# Reading an Antibody Interface on L-Ectoine Synthase

On an exposed strand of this target, a single valine sits among mostly polar and charged neighbours, and four residues of the antibody's heavy chain meet it. The rest of the site is richer in charge: glutamates, an aspartate and several arginines, plus a loop that offers its backbone for hydrogen bonding.

The target is bacterial L-ectoine synthase, and the binder is an antibody Fv. All structures and binding changes here are a computational model's predictions; none has been observed in an experiment.

Target sequence: MIVREVSEVEGTRSDASGDGWRSRRLLTRADGMGFTITDTTLRPGMEADLWYRNHLEACYCLEGEMQVEDLETGQVHRVGPGTLYALDRHDRHRVRVLAPTRLICVFAPALGGDETHDEHGGYPRAGP
Starting binder, heavy then light chain: VH: EVQLQQSGAELVRPGALVKLSCKASGFDLSNYPLHWVKQRPEQGLELIGWIVPGFDFRIYDPKFQDKASITADTSSNTAYLQLSSLTSEDTAVYYCARLLTGSGSYWGQGTTLTVSS VL: DIKMTQSPSSMSASLGESVTITCKASRDISDSLSWYQQKPWKSPKTLIYYADNLADGVPSRFSGSGSGQDYSLTISSLESDDTATYYCLQLYRFPYTFGSGTKLELK

Backbone model:
């Protein structure tokens, strides 16, 4: 049984950040669950193009407001508290953050814990 | 098939107000950004702004923020560009478009606006 | 605002030649660049999206390349139908900005 408070990951390698985002990785590959759960915060005005080619991602919004644009179709989805979105086809998408936003995100397969986004807005493939 | 049909040419006086329309067919305008683009021979193509009608979301390039008002009527699947306090600098062709990063964009046929003293 | 520096502003070339048009962005735009062709009194038409993807119905003699800040459109085996003005557009960050255009004329 694993029990972990978010404060235990803060300031560690599992507390990653970039321009306008912070991801506290609460479960990582070393935990053996097969997926990662993050507590992710986003600042207003943050925009990013994202493409998780090596992972499926699902995000559940706890607080805030943002838009998720499907870059192939142009369709825009409003994401607020109680809304989940999932990139079930490794969808290229754009996020636009309108208010301070907090998400619970799930990645499968799991992350190592210290990843930051690559030049395509995704995370690296885990080693063989 | 996706189509964007724009209103006809306009000839207006300086200081007036004009409202251009763009009727969408083949998709529901509510869930998609619809963009407005200005074209002048010397200035090329300039994005004015865009709307997502179903969210009542609008964004403008700062240089058009006091010039342009973008609206939509989802029941008629039509977007509008309103231009105020017209000057000769507003003489241009105006396009509505669905600009896409990950595929081919869709463009209306353009509306010529002439502001003549 | 992201500035798109497009060159040349105009060019003349002969049938069957290859030409290259360039756009340089003032910052990395992560391949979020499209190329458009516009003929007189017509609306723009997408040639290339996401830097190097050919749009449906566009002849394979058009190709896109580049990454980061530096992007190119190449037209091989020029045909008379290629007389047009060509624009790049960055769709990375608002306000989305166009290159100033390249007017291509056949000799």
């Amino acid at each position: 049984m694993i029990v972990r408070e978010v404060s235990e990951v803060e300031g560690t390698r599992s507390d990653a950040s970039g321009d306008g985002w912070r991801s506290r990785r609460l479960l990582t590959r070393a935990d053996g669950m097969g997926f990662t759960i993050t507590d992710t915060t986003l600042r207003p005005g943050m925009e990013a193009d994202l493409w998780y080619r090596n992972h499926l991602e699902a995000c559940y919004c706890l607080e805030g407001e943002m838009q998720v644009e499907d870059l192939e179709t142009g369709q825009v989805h409003r994401v607020g508290p109680g809304t989940l979105y999932a990139l079930d086809r490794h969808d290229r998408h754009r996020v636009r953050v309108l208010a301070p936003t907090r998400l619970i995100c799930v990645f499968a397969p799991a992350l190592g814990g210290d990843e930051t986004h690559d030049e395509h807005g995704g995370y690296p493939r885990a080693g063989p | 098939e996706v189509q964007l049909q724009q209103s006809g040419a306009e000839l207006v006086r300086p200081g007036a107000l004009v409202k251009l329309s763009c009727k969408a067919s083949g998709f529901d305008l509510s869930n998609y950004p619809l963009h407005w683009v200005k074209q002048r021979p010397e200035q090329g193509l300039e994005l004015i702004g865009w709307i997502v009608p179903g969210f009542d979301f609008r964004i403008y390039d700062p240089k058009f923020q006091d010039k342009a008002s973008i609206t939509a009527d989802t029941s008629s699947n039509t977007a509008y560009l309103q231009l105020s306090s017209l000057t000769s600098e507003d003489t241009a062709v105006y396009y509505c478009a669905r600009l896409l990063t990950g595929s081919g964009s869709y463009w209306g046929q353009g509306t010529t606006l002439t502001v003549s003293s | 605002d992201i500035k798109m520096t497009q060159s040349p502003s105009s060019m003349s070339a002969s049938l069957g030649e290859s030409v290259t048009i360039t756009c340089k962005a003032s910052r990395d735009i992560s391949d979020s660049l499209s190329w458009y062709q516009q003929k007189p009194w017509k609306s723009p038409k997408t040639l290339i999206y996401y830097a190097d993807n050919l749009a449906d119905g566009v002849p394979s003699r058009f190709s896109g390349s580049g990454s980061g800040q530096d992007y190119s459109l190449t037209i091989s085996s020029l045909e008379s139908d290629d007389t047009a003005t060509y624009y790049c557009l960055q769709l990375y960050r608002f306000p989305y900005t166009f290159g100033s255009g390249t007017k291509l004329e056949l000799k």

H: and L: mark the binder's heavy and light chains; residues without a prefix belong to the target. Numbering is sequential along each chain.

The valine is Val76. In the starting design, H:Pro33, H:Val52 and H:Phe55 pack against it, and H:Asn31 bonds to it backbone to backbone. H:Arg98, H:Gly102 and H:Ser103 hold the Leu71–Thr73 loop, while the light chain reaches Glu47, Asp49, Arg92 and Arg94. Each variant below is compared with the reference, the best design so far.

## H:p.Phe55Leu

What consequence does H:p.Phe55Leu, in CDR-H2, have for binding to the target? None is predicted; the reference stays. H:Phe55 lies over Val76, His77 and Arg78. Leucine keeps Val76 and Arg78, loses His77, and its backbone gains a hydrogen bond to Arg78. Leucine is smaller but still greasy, which probably suits Val76 well enough.

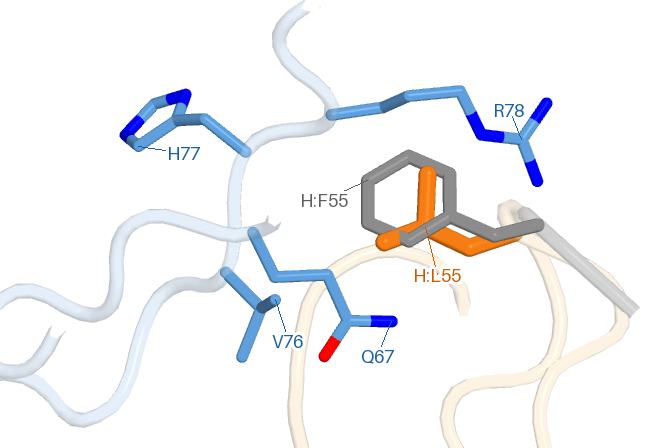
H:p.Phe55Leu beside target residues Val76, His77 and Arg78, with the old side chain gray, the new one orange and the target's residues blue. In every panel, a dashed line is a polar contact in that particular model; only those that persist from model to model count as bonds in the text.

## H:p.Leu100His

How does the H:p.Leu100His variant, changed in CDR-H3, bind compared with the reference? About equally well, according to the model, so the reference stands. H:Leu100 only grazes the 72–74 loop. Histidine's side chain bonds to the backbone of Leu71, Glu72 and Gly74, but the bonds from H:Arg98, H:Gly102 and H:Ser103 disappear. The polar newcomer seems to replace existing bonds rather than add to them.

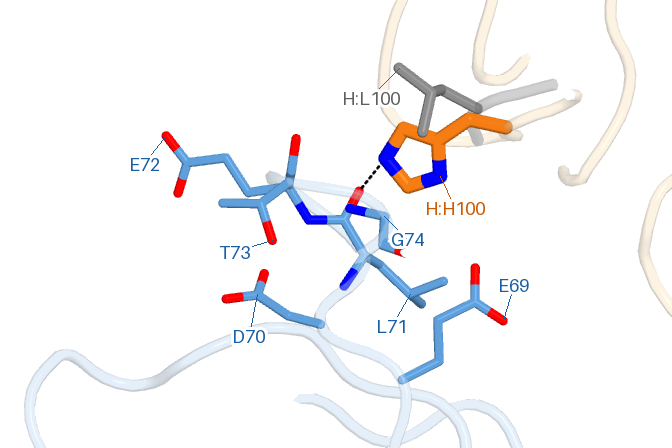
H:p.Leu100His beside the target loop from Leu71 to Gly74.

## H:p.Tyr32Phe

H:p.Tyr32Phe, in CDR-H1: keep or toss? Either; predicted binding is essentially unaffected, and the reference is retained. H:Tyr32 packs on Thr73, Gly74 and Gln75. Phenylalanine still covers Gly74 and Gln75 but loses Thr73. The mutation removes only a hydroxyl, so the aromatic ring probably does most of the work here.

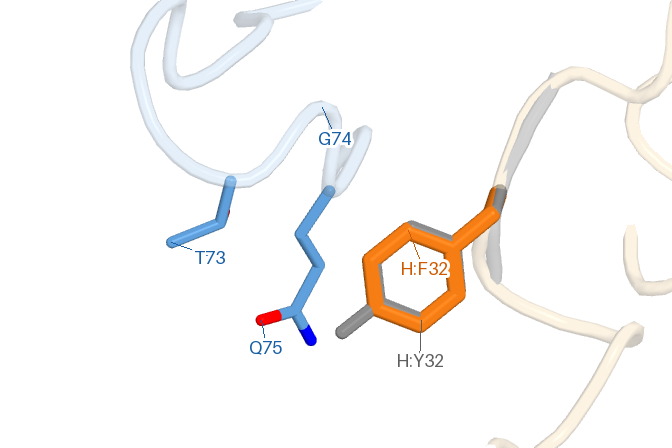
H:p.Tyr32Phe beside target residues Thr73, Gly74 and Gln75.

## L:p.Ser32Lys

Better, worse or a tie: which tag fits L:p.Ser32Lys, in CDR-L1? A tie, by the model's estimate, and the reference does not change. L:Ser32 makes a hydrogen bond to Asp49; lysine replaces it with a salt bridge and packs on the same residue. The opposite charges match, yet there is no expected gain, perhaps because both partners must give up water to meet.

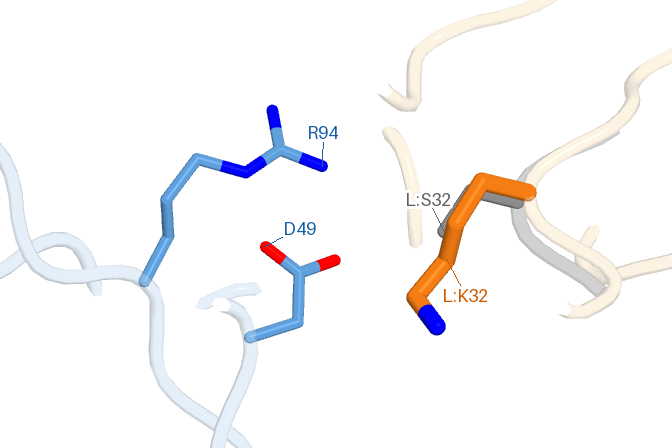
L:p.Ser32Lys beside target residues Asp49 and Arg94.

## H:p.Pro33Gln

What does H:p.Pro33Gln, in CDR-H1, do to binding? It is predicted to strengthen it, so glutamine is carried forward into the reference. H:Pro33 offers only packing on Val76. Glutamine keeps that contact, adds a hydrogen bond to Glu69 and forms a backbone-to-backbone bond with Gly74. H:Phe55 also reaches Gln67. A likely reason is that glutamine can satisfy a polar neighbour that proline's side chain cannot.

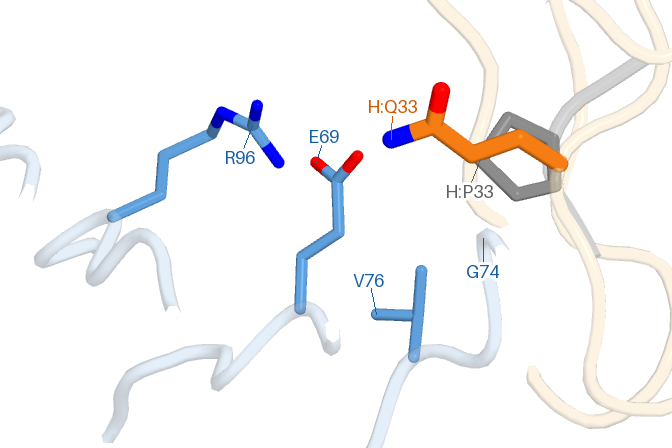
H:p.Pro33Gln beside target residues Glu69, Gly74 and Val76.

## L:p.Arg93Asn

How does the L:p.Arg93Asn variant, changed in CDR-L3, compare with the reference? It is predicted to bind more weakly, and arginine stays. L:Arg93 packs on Glu47 and its side chain bonds to that residue's backbone. Asparagine has no steady contact with the target, although H:Thr101 gains a bond to Arg94. Asparagine is shorter and uncharged, so it probably cannot serve this acidic patch as arginine does.

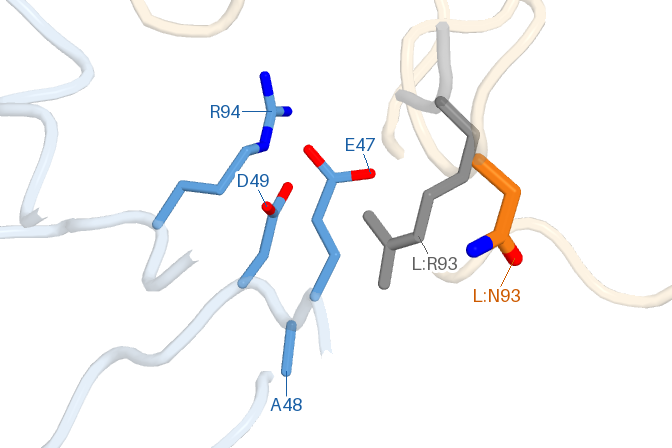
L:p.Arg93Asn beside target residues Glu47, Asp49 and Arg94.

## H:p.Gly102Lys

H:p.Gly102Lys, in CDR-H3: keep or toss? Toss; the model expects a large loss of binding, and the reference keeps its glycine. H:Gly102 bonds to Leu71, backbone to backbone. For the lysine variant the model cannot settle on a reliable placement, so no new contacts can be read. A long side chain probably does not fit where glycine has none.

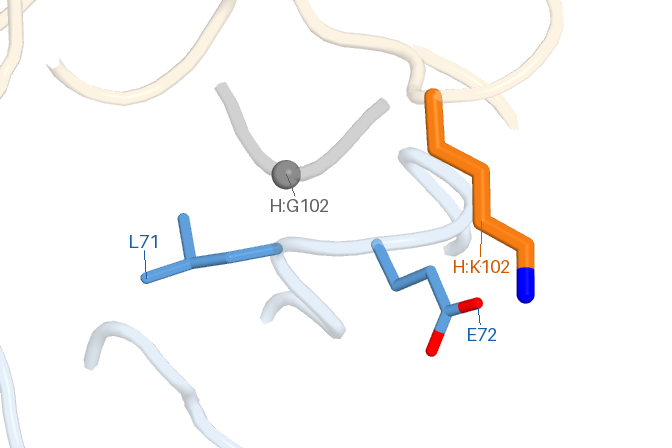
H:p.Gly102Lys laid onto the earlier design's pose, beside target residues Leu71 and Glu72.

## H:p.Thr101Gly

Which tag suits H:p.Thr101Gly, one position earlier in CDR-H3? Worse, and by a wide margin in the prediction; threonine remains in the reference. H:Thr101 packs on Leu71. Glycine has no side chain to do so, and again the model finds no trustworthy pose. Glycine's extra flexibility may also leave the loop poorly held.

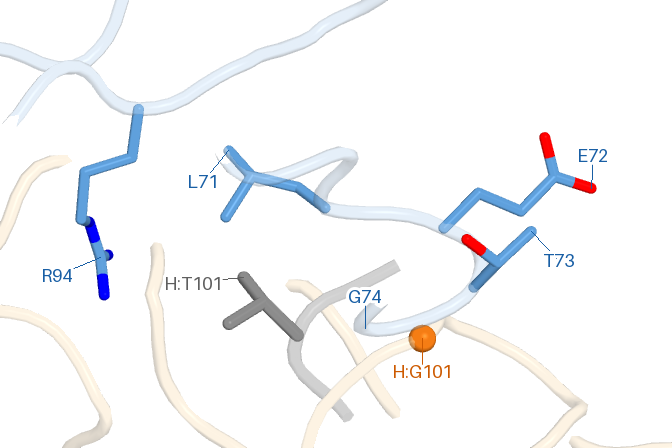
H:p.Thr101Gly laid onto the earlier design's pose, beside target residues Leu71, Glu72 and Arg94.

## L:p.Phe94Asp

What consequence does L:p.Phe94Asp, in CDR-L3, have for binding? Binding is predicted to improve, and aspartate joins H:Gln33 in the reference. L:Phe94 has no steady contact with the target. Aspartate forms a salt bridge with Arg96, though it also sits near the like-charged Glu47, and H:Phe55 loses Gln67. The attraction to Arg96 plausibly outweighs both drawbacks.

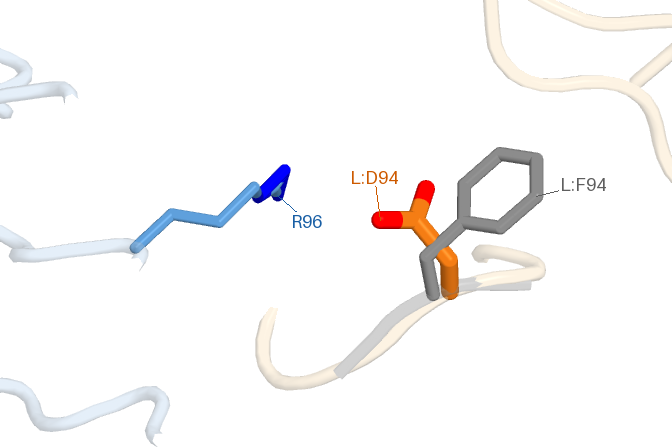
L:p.Phe94Asp beside target residue Arg96.

## L:p.Tyr96Asp

How does the L:p.Tyr96Asp variant, also in CDR-L3, bind beside the reference? More weakly, in the model's view, so tyrosine stays. L:Tyr96 makes a hydrogen bond to Arg94. Aspartate carries the opposite charge to that arginine, yet makes no steady contact, perhaps because it is too short. Contacts from H:Gln33, H:Leu100 and H:Thr101 are lost as well.

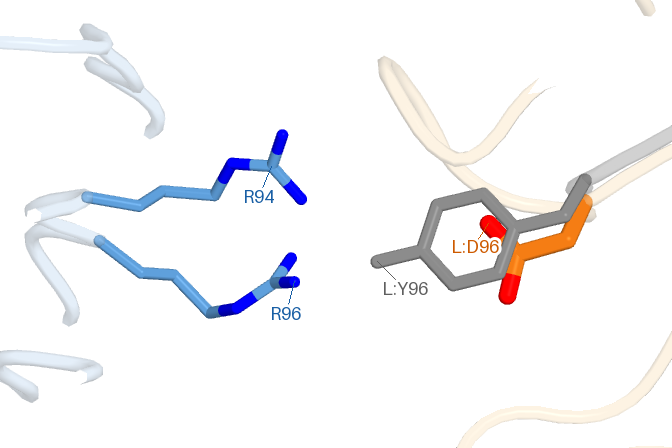
L:p.Tyr96Asp beside target residues Arg94 and Arg96.

## H:p.Val52Trp

H:p.Val52Trp, in CDR-H2: keep or toss? Toss; predicted binding falls sharply, and the reference is unchanged. H:Val52 packs on Val76 alone. Tryptophan touches Gln67, Val76, His77 and Arg78, but H:Phe55 loses Val76 and His77, and H:Gln33 loses its backbone bond to Gly74. The bulky ring probably crowds its neighbours out.

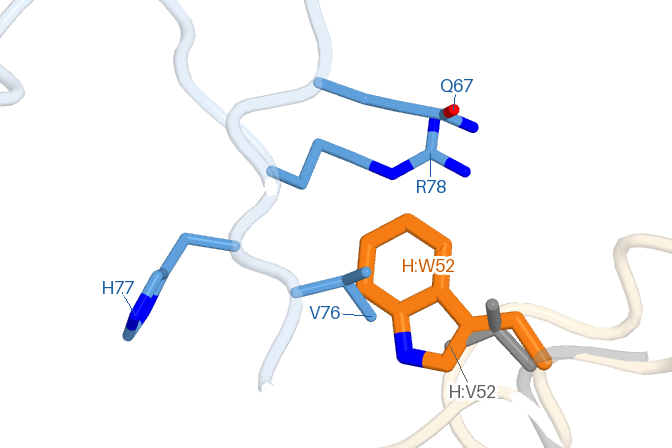
H:p.Val52Trp beside target residues Gln67, Val76, His77 and Arg78.

## H:p.Phe55Tyr

Which tag goes on H:p.Phe55Tyr? A tie, as computed, and phenylalanine stays in the reference. Tyrosine keeps the packing on Val76, His77 and Arg78 and adds hydrogen bonds around Val76 and Arg78. Those extra bonds bring no predicted benefit, and the contacts do not say why.

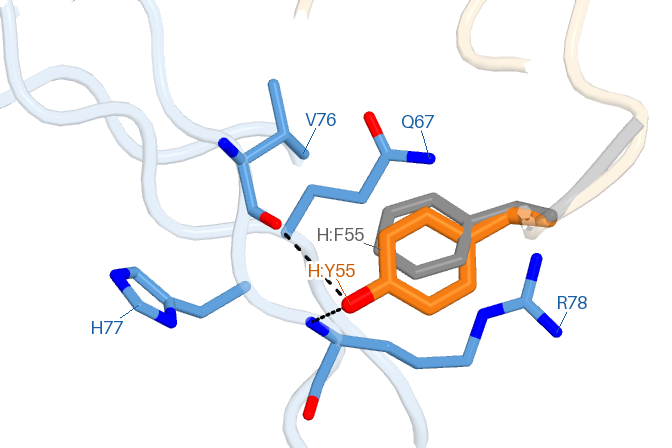
H:p.Phe55Tyr beside target residues Val76, His77 and Arg78.

## H:p.Phe57Ala

What happens to binding with H:p.Phe57Ala, in CDR-H2? It is predicted to weaken, so the reference keeps phenylalanine. H:Phe57 packs on Gln67 and Arg96; alanine just grazes Gln67. The salt bridge between L:Asp94 and Arg96 also goes, along with contacts from H:Gln33 and H:Leu100. Alanine is probably too small to fill the space the ring occupies.

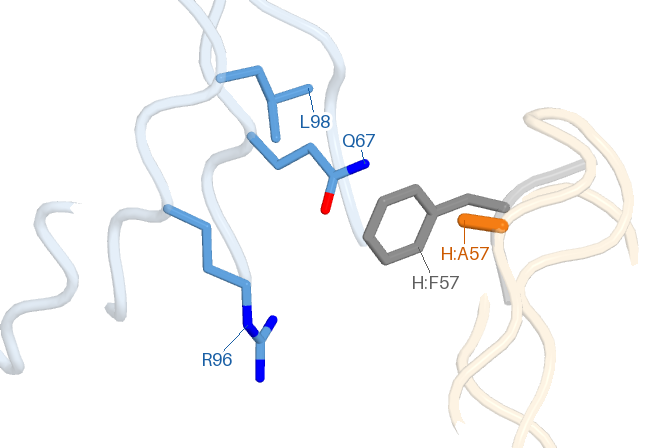
H:p.Phe57Ala beside target residues Gln67, Arg96 and Leu98.

## H:p.Leu100Ile

How does the H:p.Leu100Ile variant compare with the reference? It is predicted to bind more tightly, and isoleucine is carried forward. Both side chains pack on Thr73, and the variant even loses the backbone bond between H:Gln33 and Gly74. The contacts therefore do not explain the gain.

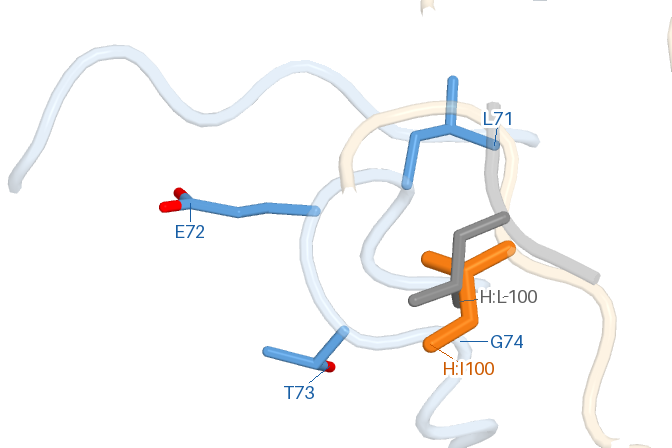
H:p.Leu100Ile beside the target loop from Leu71 to Gly74.

## H:p.Gly102Leu

H:p.Gly102Leu: keep or toss? Toss; the model predicts a large loss, and glycine stays. Leucine packs on Glu72, and the backbone bond moves there from Leu71. H:Tyr32 and H:Ile100 lose Thr73, and H:Thr101 loses Leu71. As with lysine, any sizeable side chain here probably disturbs the loop's fit.

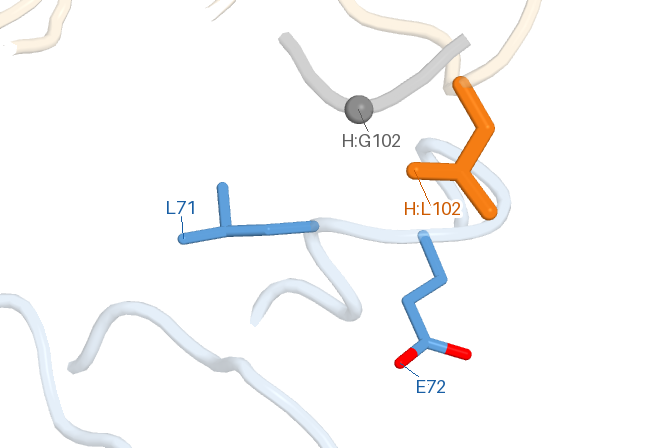
H:p.Gly102Leu beside target residues Leu71 and Glu72.

## The resulting design

The best design carries H:p.Pro33Gln, L:p.Phe94Asp and H:p.Leu100Ile. Its predicted binding is far better than that of the starting antibody.

Best binder, heavy then light chain: VH: EVQLQQSGAELVRPGALVKLSCKASGFDLSNYQLHWVKQRPEQGLELIGWIVPGFDFRIYDPKFQDKASITADTSSNTAYLQLSSLTSEDTAVYYCARLITGSGSYWGQGTTLTVSS VL: DIKMTQSPSSMSASLGESVTITCKASRDISDSLSWYQQKPWKSPKTLIYYADNLADGVPSRFSGSGSGQDYSLTISSLESDDTATYYCLQLYRDPYTFGSGTKLELK

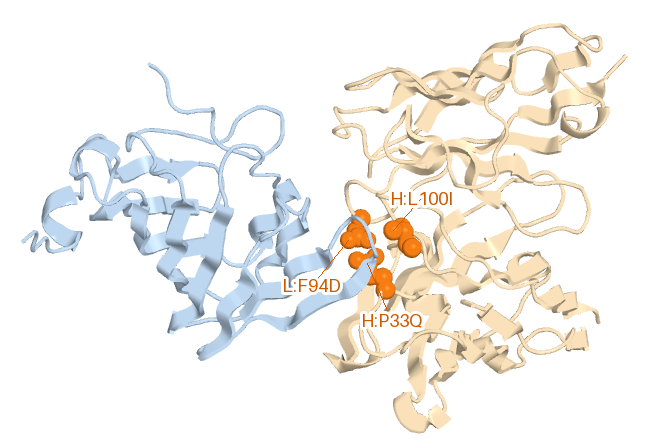
The whole complex, with the target pale blue, the binder pale orange, and the side chains that differ from the start shown as orange spheres.

## What this target wants from a binder

The predictions favor a greasy patch over Val76. Position H:55 accepts phenylalanine, leucine or tyrosine, whereas H:52 suits a small valine and not tryptophan. Nearby, H:57 needs more bulk than alanine, and H:32 wants an aromatic ring, with or without its hydroxyl.

Charged and polar target residues reward a matching partner that can reach them: glutamine at H:33 for Glu69, aspartate at L:94 for Arg96, arginine at L:93 for Glu47, and tyrosine at L:96 for Arg94. Opposite charge alone is not enough, as aspartate at L:96 and lysine at L:32 show.

Against the Leu71–Thr73 loop, keep glycine at H:102 and avoid glycine at H:101. Isoleucine is favored at H:100, for reasons the contacts leave open.